# Fitting a nanobody to a charged helical face of tubulin-specific chaperone A

How do you hold on to a surface that is largely comfortable in water? That was the problem posed by our site on tubulin-specific chaperone A from the Russulaceae fungi. Two helical stretches and an intervening loop presented arginines and acidic residues, interspersed with leucine, valine and alanine. A binder had to cover the nonpolar patches while compensating any charge it took out of solvent.

The target sequence, possibly a single domain, was: MSDSAATRRQLKIKAGVVKRYQKELALYRTEVVENERKLRSFTDTAASTNEGESWDVRNAASLVRESENMVRDTTTRLERAAGELEDLLKSAKRNAELEQDPQLRNAETVLAAVSSA

The starting nanobody was: EVQLVESGGGVVQPGGSLRLSCAASGSIAGADILAWYRQAPGKQRELVALIIRSGKTFSADSVKGRFTISRVNAKDTVYLQMNSLRPEDTALYYCYMYEKTPYYENEYWGQGTLVTVSS

Folding the sequences together gives this model.
Amino acid sequence: MSDSAATRRQLKIKAGVVKRYQKELALYRTEVVENERKLRSFTDTAASTNEGESWDVRNAASLVRESENMVRDTTTRLERAAGELEDLLKSAKRNAELEQDPQLRNAETVLAAVSSA
Amino acid sequence: EVQLVESGGGVVQPGGSLRLSCAASGSIAGADILAWYRQAPGKQRELVALIIRSGKTFSADSVKGRFTISRVNAKDTVYLQMNSLRPEDTALYYCYMYEKTPYYENEYWGQGTLVTVSS
């Protein structure tokens, strides 16, 4: 097996990981918005506080925090994965056999999307 | 254990303003919820405004646009700025803090500060 074939495979895999984290990050950001809307709804009505309603506000605030944590954790994982892909891309560009390879171009496109997001 | 002590209540005319303060005996930086509740005579306690860990604030429709919750973590203090006060805002105002970690979950209530808006 050539070193070029192995490098090509790793470019595909690492680009896939980056794309997956980007998709997950978008979903978690949507969850933050949805959970904030829930907390807003409980707050707007200002219904009498009893054990059940206090629980609803606390639960909604916990969901906001949890989804915010997922955004932060996924952002960190995305940054790490993008860095690994970037390092591999730099190495792959030194290989003339790969200079015009579709997987090299895909990796460049994926990394560009991360930087603009 | 965190203790919450409210101050700044008093008697004010309709249309007036007051600023409530809540001094905490410990750090408020870790709180999931910092809030003000109020209880008018003969009524149940109700949520007025809250601020979450990220700094975002929320307020009840009855006070929206008139009351603003804020915090200064360096002072371990929560504030409620009350503007355009109405007689129906007359109540005992309580400071509230809620903190949840994987290891514990605690609620803290102040003793309250009385706000009277004379008609």
């Amino acid at each position: 097996m050539s070193d070029s074939a192995a490098t090509r495979r790793q470019l595909k895999i690492k680009a896939g990981v980056v794309k997956r984290y980007q998709k997950e990050l978008a979903l978690y950001r949507t969850e933050v918005v949805e959970n904030e809307r829930k907390l807003r709804s409980f707050t707007d009505t200002a219904a009498s506080t009893n054990e059940g309603e206090s629980w609803d506000v606390r639960n909604a605030a916990s969901l906001v925090r949890e989804s915010e944590n997922m955004v932060r954790d996924t952002t960190t994982r995305l940054e790490r994965a993008a860095g690994e892909l970037e390092d591999l891309l730099k190495s792959a560009k030194r290989n003339a056999e790969l200079e015009q390879d579709p997987q090299l171009r895909n990796a460049e496109t994926v990394l560009a999307a991360v930087s603009s997001a | 254990e965190v203790q919450l002590v409210e101050s700044g209540g008093g008697v004010v005319q309709p249309g007036g303003s007051l600023r409530l303060s809540c001094a905490a005996s410990g750090s408020i930086a870790g709180a999931d919820i910092l809030a003000w509740y109020r209880q008018a005579p003969g009524k149940q306690r109700e949520l007025v405004a809250l601020i979450i860990r990220s700094g975002k604030t929320f307020s009840a429709d009855s006070v929206k646009g008139r009351f603003t919750i804020s915090r200064v973590n360096a002072k371990d203090t929560v504030y409620l700025q009350m503007n355009s006060l109405r007689p129906e805002d007359t109540a005992l105002y309580y400071c509230y803090m809620y903190e949840k970690t994987p290891y514990y979950e605690n609620e803290y209530w102040g003793q309250g500060t009385l706000v009277t808006v004379s008609s």

Numbering runs sequentially along each chain, without an antibody scheme. Every structure and binding change here came from a prediction model, and none was measured.

At the outset, the binder's CDR1 and CDR3 loops faced the target helix bearing Arg58 and Arg65, while CDR2 and the framework reached Leu39, Thr43 and the loop beyond. A script chose the substitutions, always building on the running best. Substituted positions always belong to the binder.

## 1. Asp32Leu

We began in CDR1, where Asp32 formed a salt bridge with the target's Arg65. Following Asp32Leu, predicted binding was greatly reduced. The model could no longer place the binder reliably. Leucine cannot pair with a charge, and in this starting context nothing apparently made up for the loss.

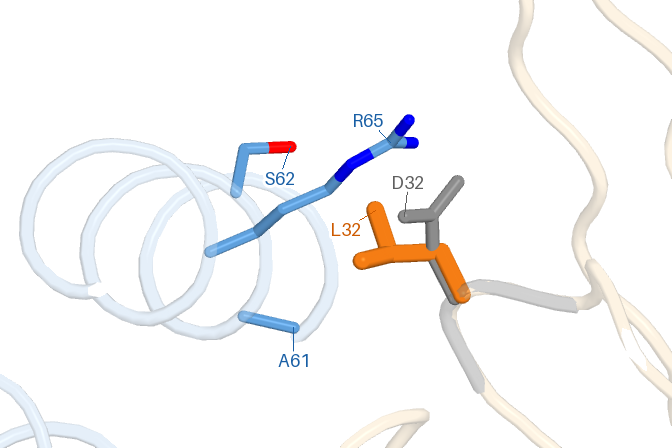
Asp32Leu is overlaid on the earlier pose near target Ala61, Ser62 and Arg65, with the old side chain gray, the new one orange and target residues blue. Each close-up shows one of several predicted models, with close polar atoms joined by dashes; the text follows the consensus of the predictions, so the two can differ.

## 2. Asp32Glu and Phe58Leu

Back on the starting design, Asp32Glu lengthened the acid facing target Arg65, while Phe58Leu replaced a CDR2 ring resting against target Leu39, Arg40 and Thr43. Once these were introduced, the nanobody became a much weaker binder in the prediction. No dependable pose emerged. The longer acid may have been misaligned, or leucine may have covered too little helix, but we could not separate the two.

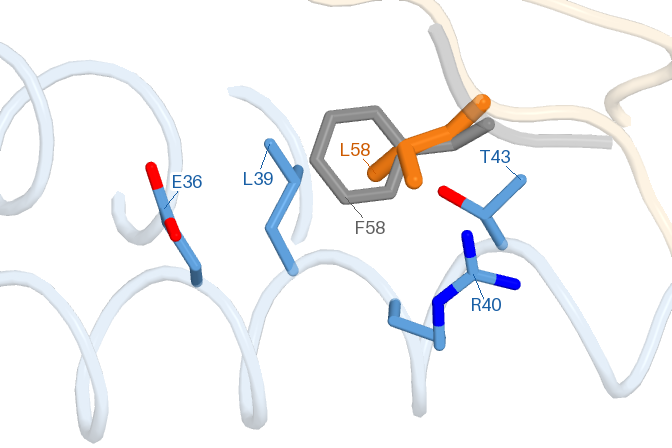
Phe58Leu is shown with target Glu36, Leu39, Arg40 and Thr43.

## 3. Ile33Phe and Ile52Phe

Ile33, in CDR1, nestled against target Val57, Arg58 and Ala61, and Ile52, in CDR2, grazed target Leu39, Ala61 and Val64. Ile33Phe with Ile52Phe likely made the binder far looser than the running best. Its placement became uncertain. Both positions faced the same small nonpolar patch, so two rigid rings may have crowded it.

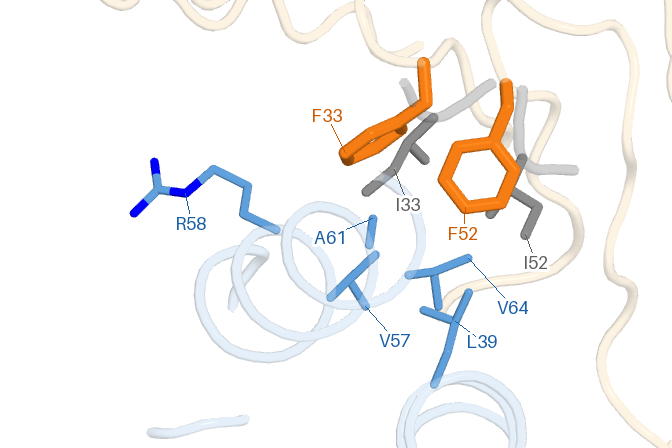
Ile33Phe and Ile52Phe appear beside target Leu39, Val57, Arg58, Ala61 and Val64.

## 4. Asp32Gln

Asp32Gln exchanged the salt-bridge partner of target Arg65 for a longer, neutral amide. With it in place, modelled binding was much weaker than for the running best, and there was no trustworthy complex to inspect. Hydrogen-bonding capacity alone seemed unable to replace the charge in this context.

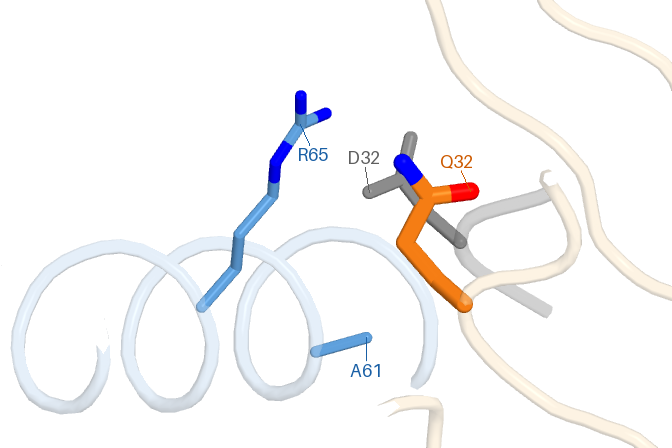
Asp32Gln is drawn with target Ala61 and Arg65.

## 5. Tyr98Gly

In CDR3, Tyr98 leaned on target Arg58, and Tyr98Gly removed that side chain entirely. When the binder took this on, its predicted engagement with the target was enhanced, giving us a new running best.

Glycine only brushed Arg58, but the binder's Asp32 now settled against target Ala61, Ser62 and Arg65. The ring had perhaps been propping CDR1 away from the helix. A residue can make a contact and still obstruct better ones.

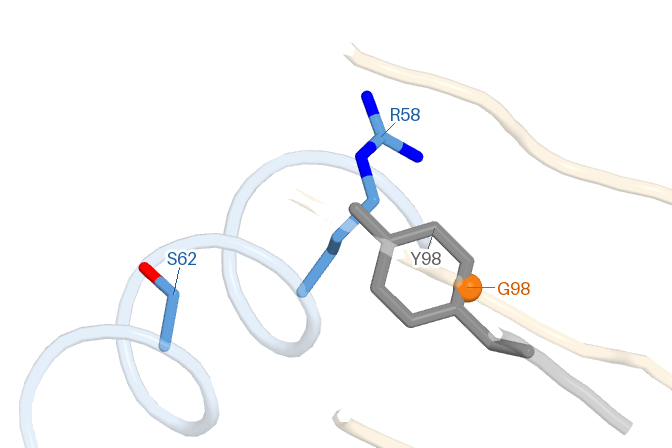
Tyr98Gly is shown near target Arg58 and Ser62.

## 6. Tyr96Ser

Nearby in CDR3, Tyr96 lay against target Ser54 and hydrogen-bonded to target Arg58. By the model's reckoning, the Tyr96Ser variant was a far weaker binder than the running best. It had no well-defined pose. Serine keeps a hydroxyl, but presumably holds it too close to the backbone to reach the arginine.

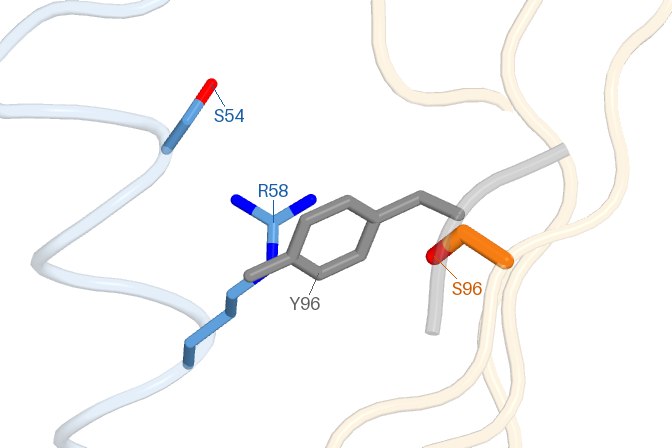
Tyr96Ser is drawn with target Ser54 and Arg58.

## 7. Arg53Leu and Phe58Tyr

In CDR2, Arg53Leu removed a positive charge pressed against the like charge of target Arg65. Phe58Tyr added a hydroxyl to the ring covering target Leu39, Arg40 and Thr43. Following this pair, predicted binding was sharply reduced, and the model settled on no convincing arrangement. Relieving repulsion should ordinarily help, so perhaps leucine suited that polar spot poorly, or the hydroxyl lacked room.

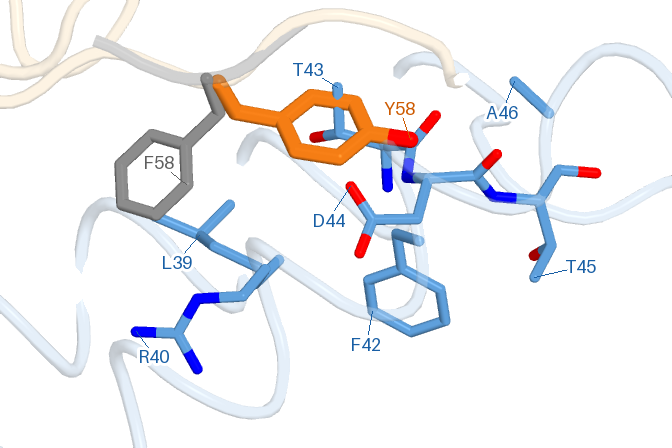
Phe58Tyr is overlaid on the earlier pose beside target Leu39, Arg40, Thr43 and their neighbours.

## 8. Ile33Leu and Ile52Val

Ile33Leu shifted the branch point of the side chain meeting target Val57, Arg58 and Ala61. Ile52Val shortened the one skimming target Leu39, Ala61 and Val64. Once both were introduced, the nanobody became a much weaker binder by computation.

Leu33 kept the same partners, whereas Val52 retained only a slight touch on Leu39. The binder's Ser54 gained a hydrogen bond to target Glu68, but its Asp32 left target Ala61, and its Lys100 lost a hydrogen bond to target Asn59 and contact with Ser62. The interface may have shifted, although neither substitution could be blamed individually.

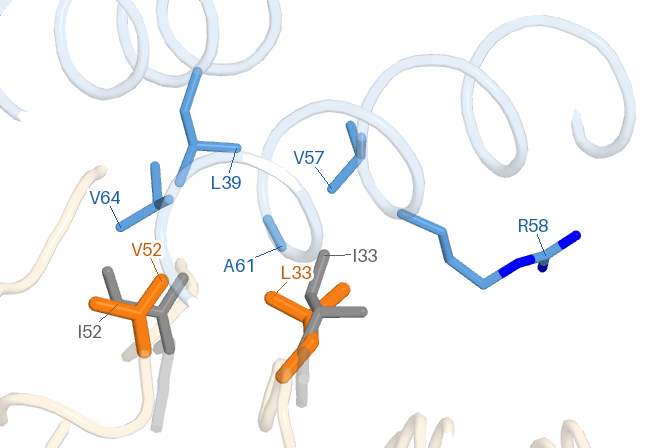
Ile33Leu and Ile52Val appear with target Leu39, Val57, Arg58, Ala61 and Val64.

## 9. Ser54Val, Phe58Leu, Glu99Asp and Lys100Arg

In CDR2, Ser54Val altered a faint contact with target Glu68, and Phe58Leu removed the ring over target Leu39, Arg40 and Thr43. In CDR3, Glu99Asp shortened an acid grazing target Arg58. Lys100Arg replaced a lysine that touched target Ser62 and hydrogen-bonded to Asn59 and, through backbone, to Arg65.

Together they likely made the binder far looser than the running best. No reliable pose remained. Both CDR3 charges were conserved, so shape or lost polarity may have mattered more than net charge.

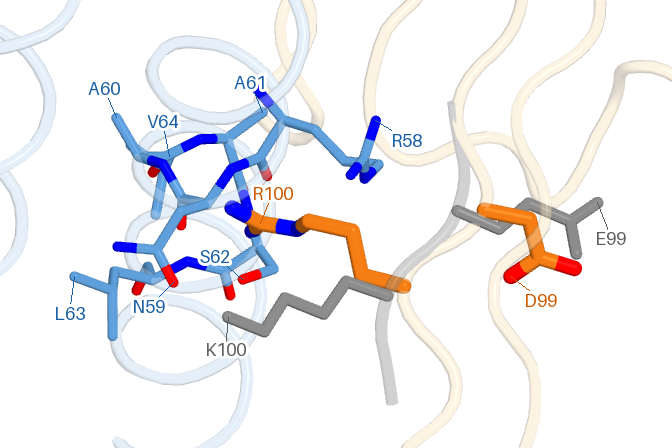
Lys100Arg and Glu99Asp are overlaid on the earlier pose along target Arg58 to Val64.

## 10. Asp32Asn, Tyr96Arg, Thr101Arg and Glu105Val

Asp32Asn and Glu105Val neutralized the salt-bridge partners of target Arg65 and Arg58, respectively. Tyr96Arg replaced a hydrogen-bond partner of Arg58, and Thr101Arg changed a CDR3 residue just reaching Arg65. With these in place, computed binding was much weaker than for the running best, and the docking was indeterminate. Removing two acids and adding two bases opposite arginines plausibly turned attraction into repulsion.

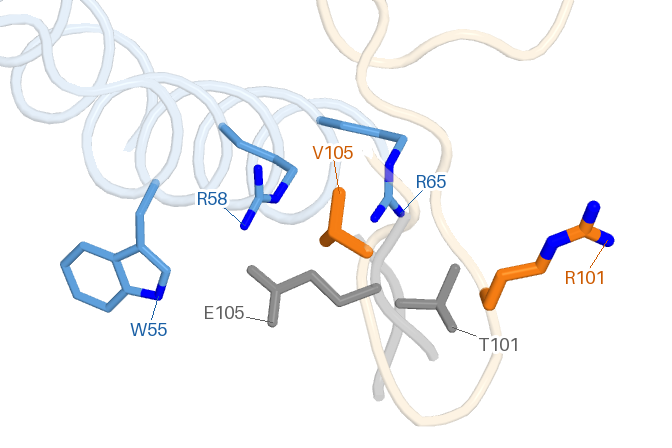
Glu105Val and Thr101Arg are overlaid on the earlier pose near target Trp55, Arg58 and Arg65.

## 11. Tyr96Thr

Tyr96Thr put a short, branched alcohol in place of the tyrosine contacting target Ser54 and Arg58. When the binder took it on, predicted engagement was severely impaired. The model again found no secure placement. Together with the serine result, this suggested that the ring's reach and surface mattered, beyond simply having a hydroxyl.

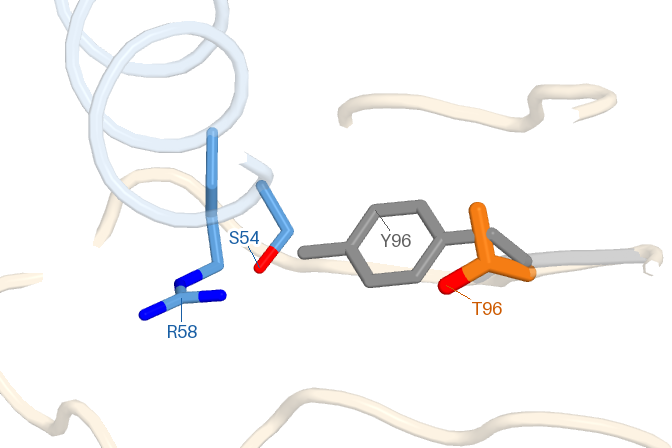
Tyr96Thr is overlaid on the earlier pose with target Ser54 and Arg58.

## 12. Ser54Asn and Asn106Tyr

The binder's Ser54 lay just within reach of target Glu68, and its Asn106, in CDR3, was similarly marginal to target Arg58. By the model's reckoning, the variant with Ser54Asn and Asn106Tyr was a stronger binder, and it became the running best.

Asn54 rested against Glu68 and hydrogen-bonded to it, as suits an amide facing a carboxylate. Tyr106 remained peripheral, and the binder's Lys100 lost contact with target Ser62. The asparagine offered the more visible explanation, but it was never tested alone, and a bond to Glu68 had not rescued trial 8.

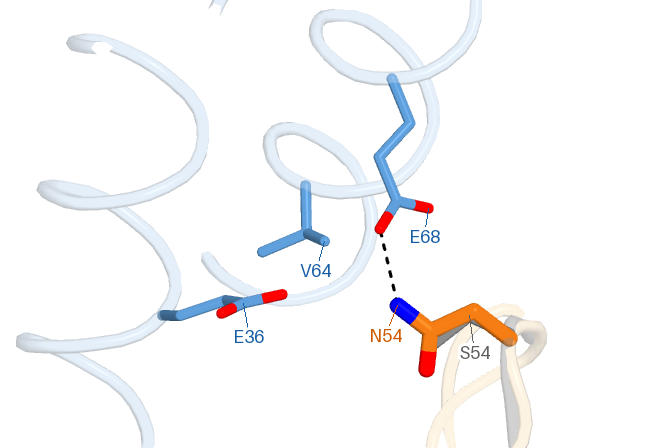
Ser54Asn is shown with target Glu36, Val64 and Glu68.

## 13. Phe58Pro, Tyr96Ile, Gly98Phe and Glu99Asp

Phe58Pro replaced the ring on target Leu39, Arg40 and Thr43. Tyr96Ile removed a hydrogen bond to target Arg58, while Gly98Phe and Glu99Asp changed residues lightly touching that arginine. Following these substitutions, predicted binding was heavily reduced, leaving no credible pose. Proline could have distorted its strand, and phenylalanine at 98 could have restored the earlier obstruction, among other possible causes.

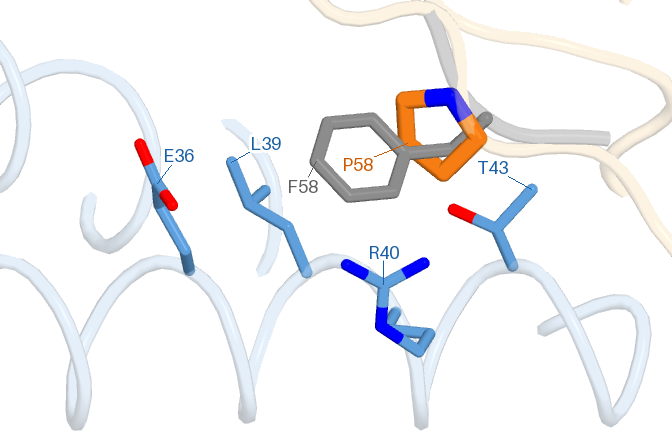
Phe58Pro is overlaid on the earlier pose near target Glu36, Leu39, Arg40 and Thr43.

## 14. Asp32Leu, Glu99Asp, Tyr106Met and Glu107Ala

Asp32Leu removed the acid paired with target Arg65 and lying over Ala61 and Ser62. Glu99Asp and Tyr106Met altered glancing contacts with target Arg58. Glu107Ala, also in CDR3, deleted a salt bridge to Arg58 and a hydrogen bond to target Ser54.

Once these were introduced, the nanobody was expected to be a far weaker binder. Its position could not be established. Both arginines had been deprived of an acidic partner, probably without compensation.

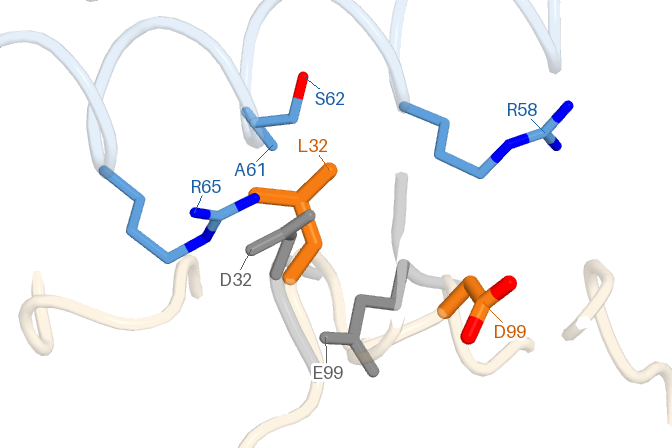
Asp32Leu and Glu99Asp are overlaid on the earlier pose with target Arg58, Ala61, Ser62 and Arg65.

## 15. Phe58Leu and Gly98Gln

Phe58Leu shrank the cover over target Leu39, Arg40 and Thr43, and Gly98Gln added a side chain where glycine skimmed target Arg58. The pair likely made the binder much looser than the running best. The predicted arrangement was unreliable. Lost aromatic surface and renewed crowding were both consistent with earlier trials.

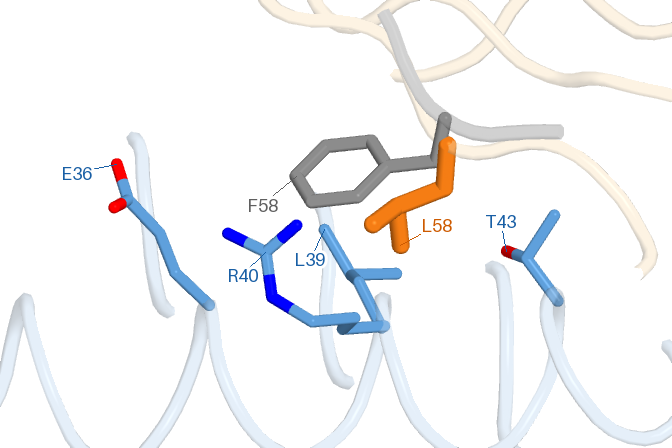
Phe58Leu is overlaid on the earlier pose beside target Glu36, Leu39, Arg40 and Thr43.

## 16. Asp32Leu, Ile33Leu, Arg53Gln and Glu105Asp

Asp32Leu replaced the acid contacting target Ala61, Ser62 and Arg65, and Ile33Leu reshaped a side chain then touching target Arg58 and Ala61. Arg53Gln neutralized the charge beside Arg65. Glu105Asp shortened an acid bonded to target Trp55 and Arg58. With all four in place, predicted binding was stronger than for the running best, and we carried them forward.

Leu32 lay against the same target residues as the aspartate, and Leu33 also reached Val57. Gln53 hydrogen-bonded to Arg65, while the binder's Glu99 formed a new salt bridge with it. Asp105 kept its hydrogen bond and salt bridge, though with less packing. The binder's Leu50 and Tyr96 gained close contact with target Leu39 and Arg58, respectively.

Why was Asp32Leu acceptable here, after trials 1 and 14? Plausibly Arg65 now had other partners and no repelling neighbour, freeing position 32 to be nonpolar. No variant isolated that explanation.

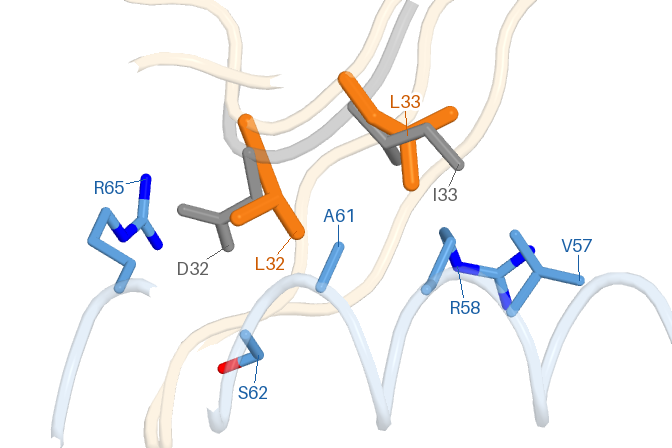
Asp32Leu and Ile33Leu are shown against target Val57, Arg58, Ala61, Ser62 and Arg65.

## What the predictions favored

The overall best came from trial 16, with a confidently modelled interface and far better predicted binding than the start. It carried Asp32Leu, Ile33Leu, Arg53Gln, Ser54Asn, Tyr98Gly, Glu105Asp and Asn106Tyr.

Its sequence was: EVQLVESGGGVVQPGGSLRLSCAASGSIAGALLLAWYRQAPGKQRELVALIIQNGKTFSADSVKGRFTISRVNAKDTVYLQMNSLRPEDTALYYCYMGEKTPYYDYEYWGQGTLVTVSS

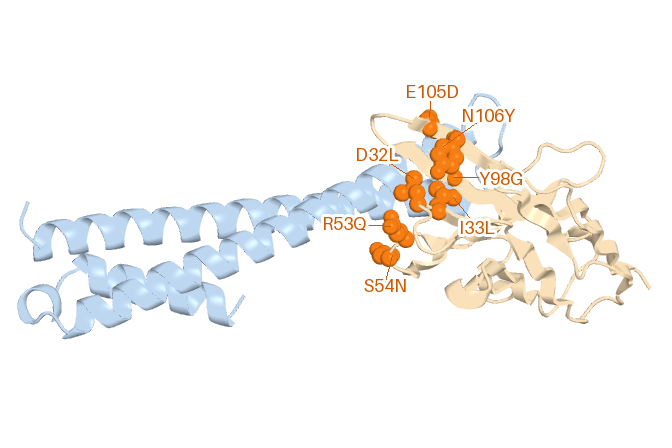
The final complex shows the target in pale blue and the binder in pale orange, with side chains differing from the start as orange spheres.

Above all, the predictions favored satisfying the target's arginines. Arg58 took acids at binder positions 105 and 107 and the long reach of Tyr96. Arg65 took an acid, first at 32 and later at 99, with a neutral amide at 53. Glycine at 98 apparently allowed a close approach.

The nonpolar patches suited medium aliphatic side chains: leucines at binder positions 32 and 33 around target Ala61, and Leu50 and Ile52 against target Leu39. The binder's Phe58 covered target Leu39, Arg40 and Thr43, and every variant replacing it fared badly, though all carried other substitutions.

Around this core, binder Asn54, Lys56 and Lys64 met target Glu68, Glu36 and Asp44, respectively, and binder Lys100 lay along the helix near target Ser62. Framework residues, never varied, held the target loop from Ala46 to Asn50, partly through backbone hydrogen bonds.

The predictions argued against short side chains at binder position 96, bulk at 98, paired aromatic rings at 33 and 52, and added positive charge facing the arginines. They also argued against taking an acid away from either arginine unless another partner could take its place.